The target is a putative pterin-4-alpha-carbinolamine dehydratase from Mycobacteriaceae.

Target sequence: MAVLTNDQVDAALVDLPNWERAAGALRRSVKFPAFLDGIDAVRRVAEFAEQKDHHPDIDIRWRTVTFALVTHSAGGITEKDVEMAGEIDRILGL

Starting minibinder sequence: QETVVVLDLGDQRIRARLTDGNLKIAVRLANEADEDTAKRYGNRAIAALKSNPEFRKALKNPKALDELPKYFRITSTPDGVLVRVDASITV

This is the structural model for those sequences.
């Protein structure tokens, strides 16, 4: 599993327009209409993350949920992170 | 051969990838926008790409981008308004 260069990440982000590179990770924040919508979104993402054995960092601040993806064992962003970012978008209907 | 350009203009973020005539553009607007406003931001993004040195090197003829506004796909997401293009062009 190879760590992607910044150029490779930038290329992948064209297909992930709601994600950005921040603090060495892929990051997306979503503001939901209500707090419980965000909790439901976290639950659905978490179920998928368990299935794939690859987990985002998740931060919940009231109605705003932030997902962050990095492959800690590789020391950087990998194709697993890119793939998970796409699946999070699909799960959330985005 | 792949050319990737990222431009952050404050009120919009433009990402574009051109690979052998396959062009993808994603423009994320900072603010809410109706369809006409979103189209104006899309046109600004195309103009910014036409004047970007790296993108111009990848395009022999910038007129290839002139028809792209007809293909803007505009969506509202929780993260803001998004203008997208996915097109084949002659480079």
């Amino acid at each position: 599993m190879a760590v992607l260069t910044n150029d490779q990440v930038d290329a992948a982000l064209v297909d992930l327009p709601n994600w950005e590179r921040a603090a060495g990770a892929l990051r997306r924040s979503v503001k939901f209409p209500a707090f419980l919508d965000g909790i439901d979104a976290v639950r659905r993402v978490a179920e998928f993350a368990e299935q794939k054995d690859h987990h985002p960092d998740i931060d919940i601040r009231w109605r705003t949920v932030t997902f962050a993806l990095v492959t800690h064992s590789a020391g950087g962003i990998t194709e697993k992170d890119v793939e998970m970012a796409g699946e999070i978008d699909r799960i959330l209907g985005l | 051969q792949e050319t990737v350009v990222v431009l952050d203009l404050g009120d919009q973020r433009i990402r574009a990838r051109l690979t052998d005539g396959n062009l993808k553009i994603a423009v994320r607007l900072a603010n809410e926008a109706d369809e006409d406003t979103a189209k104006r931001y899309g046109n600004r993004a195309i103009a910014a790409l036409k004047s970007n040195p790296e993108f111009r090197k990848a395009l022999k003829n910038p007129k290839a981008l002139d028809e792209l506004p007809k293909y803007f796909r505009i969506t509202s997401t929780p993260d803001g308004v998004l203008v997208r293009v996915d097109a084949s062009i002659t480079v």

All structures and binding effects here are computed, not measured.

## Variant 1

What does p.Lys24Arg + p.Ala26Pro + p.Arg84Tyr in the binder do to affinity?

It sharply lowers predicted affinity. In the parent, the best design so far, Lys24 forms a salt bridge with target Asp15, while Ala26 and Arg84 rest against target Pro17. The variant has no reliable pose. Proline may disrupt strand 3, but its effect is not isolated.

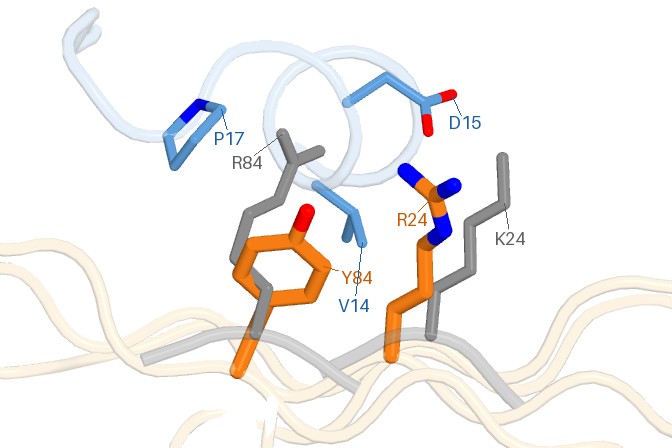
Substitutions p.Lys24Arg + p.Arg84Tyr are overlaid on the parent's pose, with old side chains gray, new ones orange, and target Val14, Asp15 and Pro17 blue. Only one of the repeated predictions is pictured each time, with dashes for its possible hydrogen bonds; only those that persist from model to model count as bonds in the text.

## Variant 2

Is p.Val4Leu + p.Arg15Ser + p.Arg84Tyr favourable or unfavourable for binding?

Strongly unfavourable, as modelled, with no convincing complex. The parent's Val4 touches target Asp10 and Ala11, and its Arg15 lies against target Leu13 and Val14 while hydrogen-bonding to the backbone of Pro17 and Trp19. Serine is probably too short to replace it, though the other substitutions may contribute.

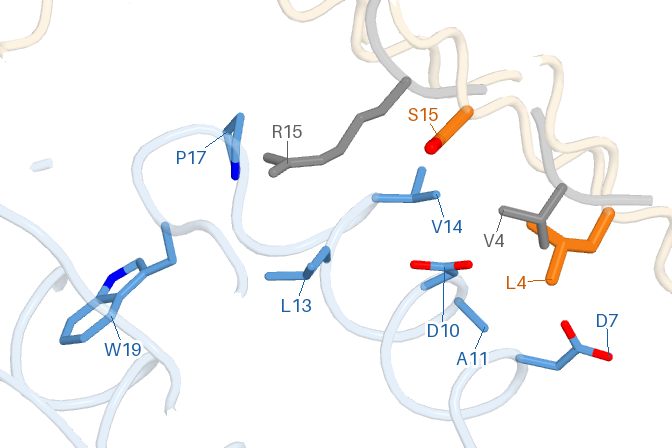
Substitutions p.Arg15Ser + p.Val4Leu appear with target Asp10, Ala11, Leu13, Val14, Pro17 and Trp19.

## Variant 3

Is the p.Arg15Asp + p.Asp79Glu variant better, worse or the same as the parent?

Far worse in prediction, and its placement is uncertain. Aspartate cannot donate binder Arg15's hydrogen bonds to the target backbone. That seems more costly than lengthening binder Asp79, the loop residue paired with target Arg28.

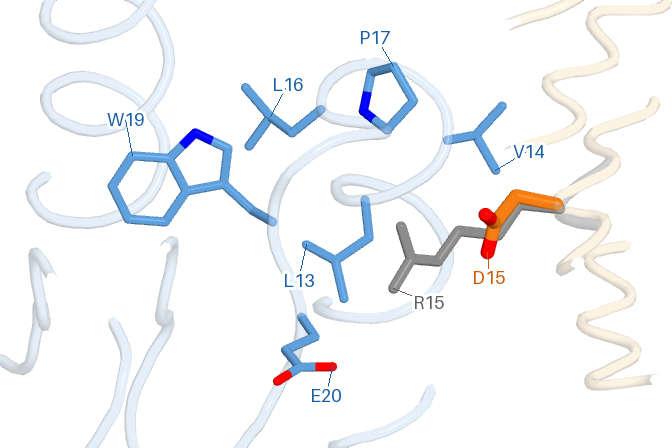
Substitution p.Arg15Asp is overlaid on the parent's pose beside target Leu13, Val14, Pro17 and Trp19.

## Variant 4

Could you say whether p.Arg17Glu is a favourable change?

No, it is predicted to be highly unfavourable. On strand 2, binder Arg17 touches target Ala11 and Val14, hydrogen-bonds to Ala11's backbone and forms a salt bridge with Asp15. Reversing its charge likely turns attraction into repulsion, and no dependable pose remains.

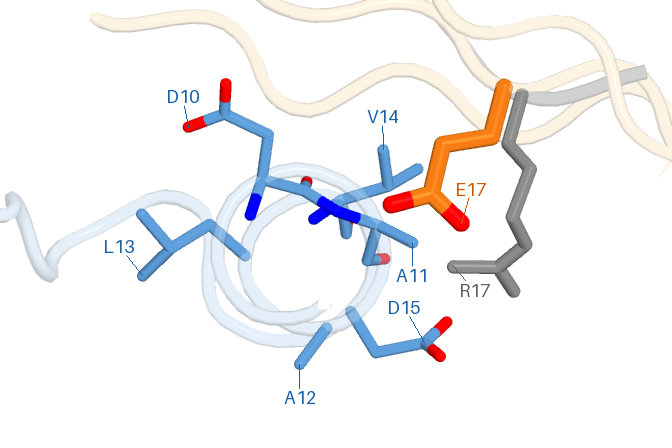
Substitution p.Arg17Glu is overlaid on the parent's pose near target Ala11, Val14 and Asp15.

## Variant 5

Does p.Arg15Tyr + p.Ala26Pro help or hurt?

It badly hurts modelled binding, leaving no clear docking position. Both binder sites contact target Pro17 in the parent. Proline lacks the backbone NH used in strand pairing, so position 26 is again a suspect, but this pair cannot reveal tyrosine's own effect.

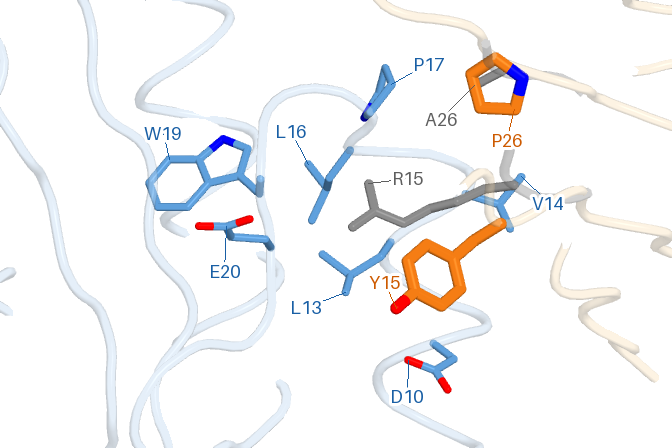
Substitutions p.Arg15Tyr + p.Ala26Pro are overlaid on the parent's pose by target Leu13, Val14, Pro17 and Trp19.

## Variant 6

What does p.Arg13Tyr + p.Arg17Pro + p.Arg28Leu do to affinity?

Predicted affinity falls steeply, with no trustworthy pose. The parent's Arg13 bonds to target Pro17's backbone and pairs with Glu20, whereas its Arg28 only grazes the target. Losing the salt bridges from binder positions 13 and 17, or putting proline in strand 2, could explain the fall.

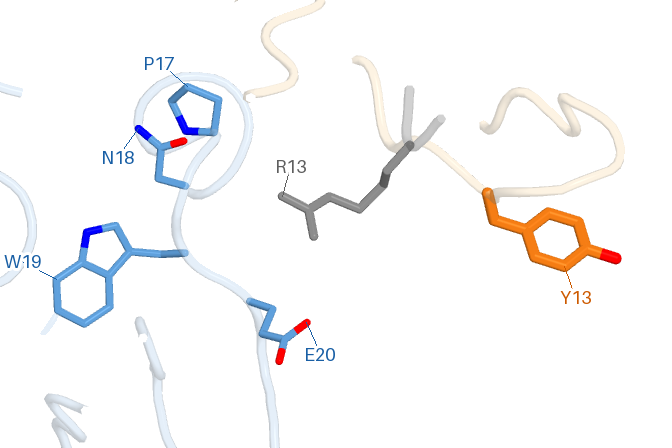
Substitution p.Arg13Tyr is overlaid on the parent's pose beside target Pro17 through Glu20.

## Variant 7

Is p.Glu54Lys favourable or unfavourable?

Favourable for predicted binding, and this variant becomes the parent. Neither side chain on helix 2 contacts the target steadily. Elsewhere, binder Arg15 gains hydrogen bonds to the backbone of target Leu13 and Leu16, binder Arg28 bonds to target Asn18, and binder Ala26 leaves target Pro17. Added positive charge may suit the acidic target, but no direct contact explains the gain.

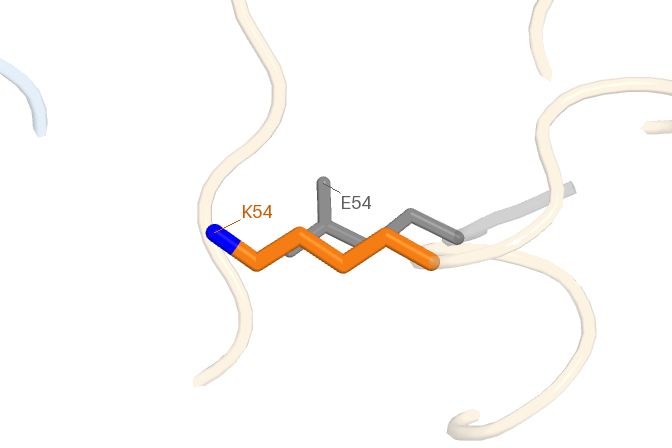
Substitution p.Glu54Lys is shown with no target residue close enough to draw.

## Variant 8

How does p.Arg13Lys + p.Arg15Ile + p.Arg84Lys compare with the parent?

It is computed to bind far worse and cannot be placed reliably. The lysines keep their charge but have less reach, while isoleucine cannot reproduce binder Arg15's hydrogen bonds to target Leu13, Leu16 and Trp19. That loss is a plausible cause, though not an isolated one.

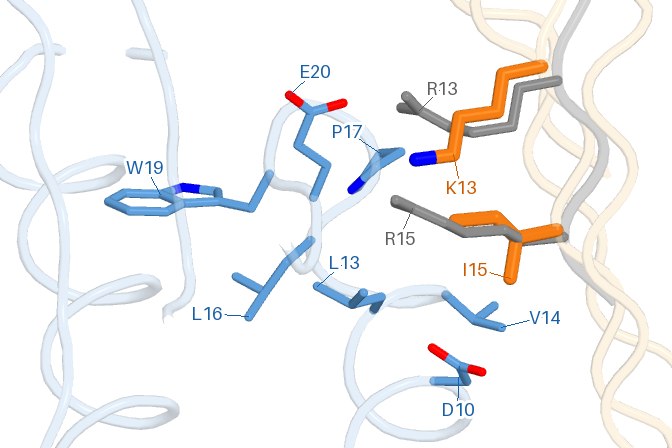
Substitutions p.Arg15Ile + p.Arg13Lys appear with target Leu13, Leu16, Pro17, Trp19 and Glu20.

## Variant 9

Would p.Arg17Leu + p.Thr77Arg + p.Asp79Trp be a favourable change?

No, the prediction is unfavourable. Binder Leu17 still touches target Ala11 and binder Trp79 touches target Asn18, but the salt bridges to target Asp15 and Arg28 disappear, as do hydrogen bonds to Ala11 and Leu16. Binder Arg77 merely brushes target Leu94, probably too little to compensate.

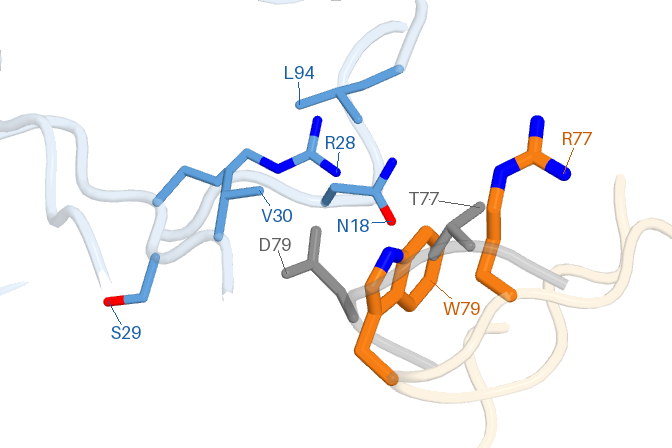
Substitutions p.Asp79Trp + p.Thr77Arg appear with target Asn18, Arg28 and Leu94.

## Variant 10

Does p.Arg15Tyr alone help or hurt?

Neither: predicted binding is about the same, and the parent stays. Tyrosine keeps the packing against target Leu13 and Val14 and the bond to Trp19's backbone. New packing, including its ring against target Pro17, may offset the lost bonds to Leu13 and Leu16. This tolerance points to proline as the trouble in variant 5.

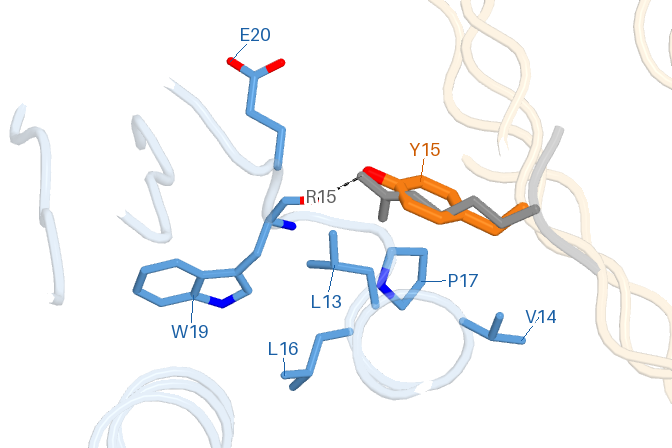
Substitution p.Arg15Tyr is shown with target Leu13, Val14, Pro17 and Trp19.

## Variant 11

What happens to affinity with p.Arg15Tyr + p.Pro78Glu?

It is predicted to drop greatly. Binder Pro78 rests on target Leu94, whereas Glu78 meets target Lys31 instead, and binder Tyr15 now makes no hydrogen bond to the target. Since tyrosine alone is tolerated, the loop substitution looks responsible, at least in this pairing, perhaps through lost rigidity and nonpolar contact.

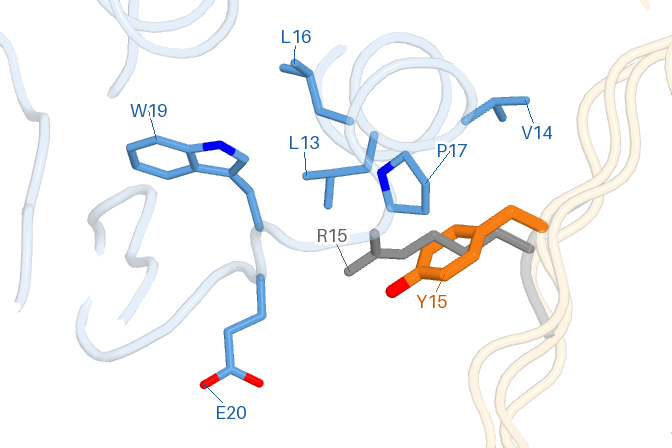
Substitution p.Arg15Tyr appears among target Leu13, Val14, Leu16 and Trp19.

## Variant 12

Is p.Arg73Lys + p.Leu82Val favourable or unfavourable?

Favourable, as computed, and both substitutions carry forward. Binder position 73 has no lasting target contact either way, and the smaller Val82 still meets target Pro17. Binder Thr77 gains a hydrogen bond to target Arg28. Valine's preference for strands may help, but neither substitution can be credited alone.

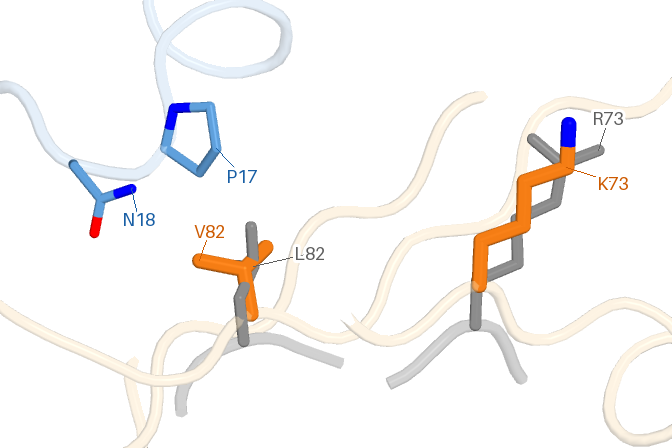
Substitutions p.Leu82Val + p.Arg73Lys are shown with target Pro17 and Asn18.

## Variant 13

Is p.Arg28Lys + p.Val82Ile better, worse or the same as the parent?

About the same in predicted binding, so neither is kept. Binder Lys28 preserves the hydrogen bond to target Asn18, though not the packing, and binder Ile82 still touches target Pro17. Losing contacts with target Arg28 and Val30 appears to cost little.

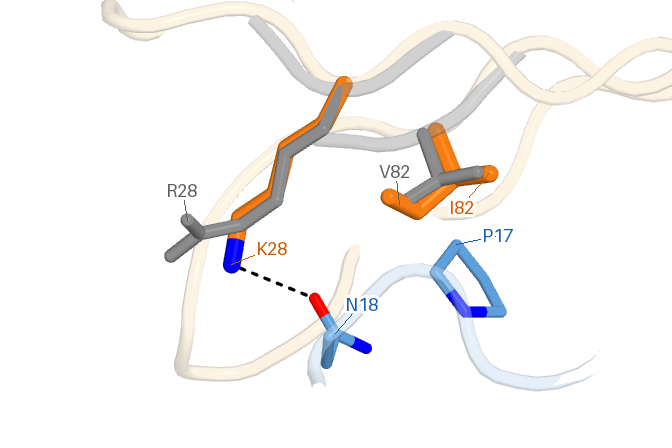
Substitutions p.Arg28Lys + p.Val82Ile appear beside target Pro17 and Asn18.

## Variant 14

Could you say whether p.Glu2Leu + p.Arg28Lys + p.Glu67Asp is favourable?

Yes, modelled binding improves, making this the parent. Binder Leu2 settles against target Ala11, which Glu2 hardly reaches. Binder Lys28 keeps the bond to target Asn18, and binder Asp67 stays off the interface. Elsewhere, binder Ala26 meets target Val14, and binder Thr77 switches its bond from target Arg28 to Asn18. Replacing an acid with leucine beside an acidic helix plausibly helps, though it is not tested alone.

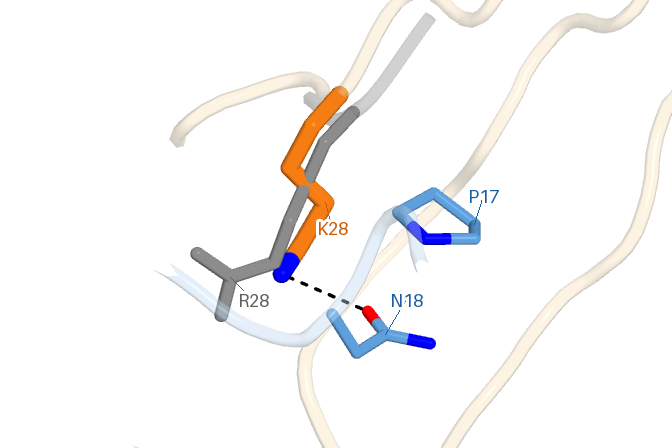
Substitution p.Arg28Lys is shown beside target Pro17 and Asn18.

## Variant 15

Does p.Arg44Glu + p.Val81Thr help or hurt?

Neither, by prediction, so the parent stands. These binder sites, on helix 1 and strand 5, have no persistent target contact before or after. Some contacts with target Leu13 and Asn18 lapse elsewhere without an evident penalty.

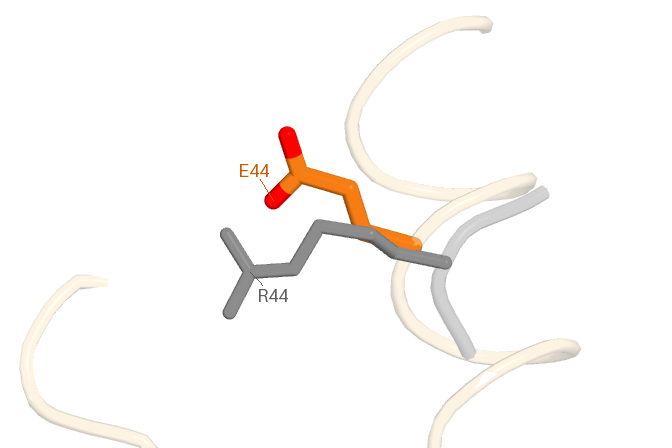
Substitution p.Arg44Glu is shown with no target residue nearby.

## Variant 16

What does p.Val4Phe + p.Asp79Glu do to affinity?

It greatly lowers expected affinity. Binder Glu79 retains the contacts with target Asn18 and Arg28, but binder Phe4 trades target Ala11 for Asp7 while keeping Asp10. The binder's Val6 and Ala26 lose target Asp10 and Val14, respectively. The bulky ring may pry the sheet from the target helix, although Glu79 could share the blame.

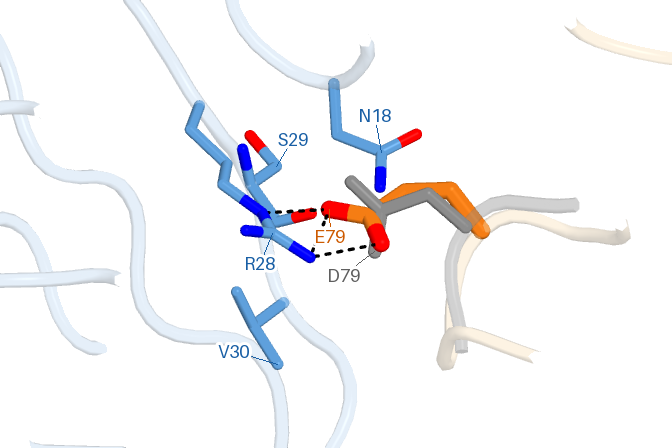
Substitution p.Asp79Glu appears with target Asn18, Arg28, Ser29 and Val30.

## The resulting design

The best design is variant 14, predicted to bind far better than the start. It carries p.Glu2Leu + p.Arg28Lys + p.Glu54Lys + p.Glu67Asp + p.Arg73Lys + p.Leu82Val.

Final sequence: QLTVVVLDLGDQRIRARLTDGNLKIAVKLANEADEDTAKRYGNRAIAALKSNPKFRKALKNPKALDDLPKYFKITSTPDGVVVRVDASITV

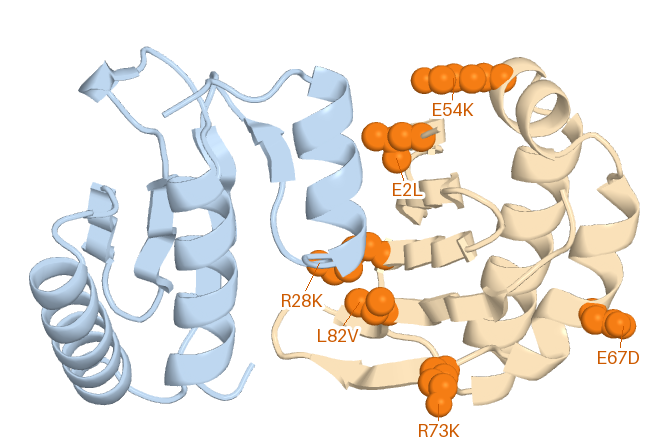
The final complex shows the target in pale blue and the binder in pale orange, with substituted side chains as orange spheres.

## What does this target want from a binder?

The predictions favour a sheet bearing long, positive side chains. Binder Arg13 pairs with target Glu20, and binder Arg17 and Lys24 pair with target Asp15. Binder position 15 suits a residue that both packs against the target and hydrogen-bonds to its backbone, as arginine and tyrosine do.

Around these, the favoured design places aliphatic Leu2, Val4, Val6 and Ala26 against the target helix, and Val82 and Arg84 against target Pro17. Its polar Lys28 and Thr77 bond to target Asn18, while its loop offers Pro78 to target Leu94 and Asp79 to target Arg28. Lysine is preferred over glutamate at binder position 54, despite making no steady contact.

The clearest thing to avoid is an acid at binder position 17. Combined substitutions also argue, less directly, against proline in the contacting strands, a bulky ring at 4, short or purely nonpolar side chains at 15, and glutamate at 78.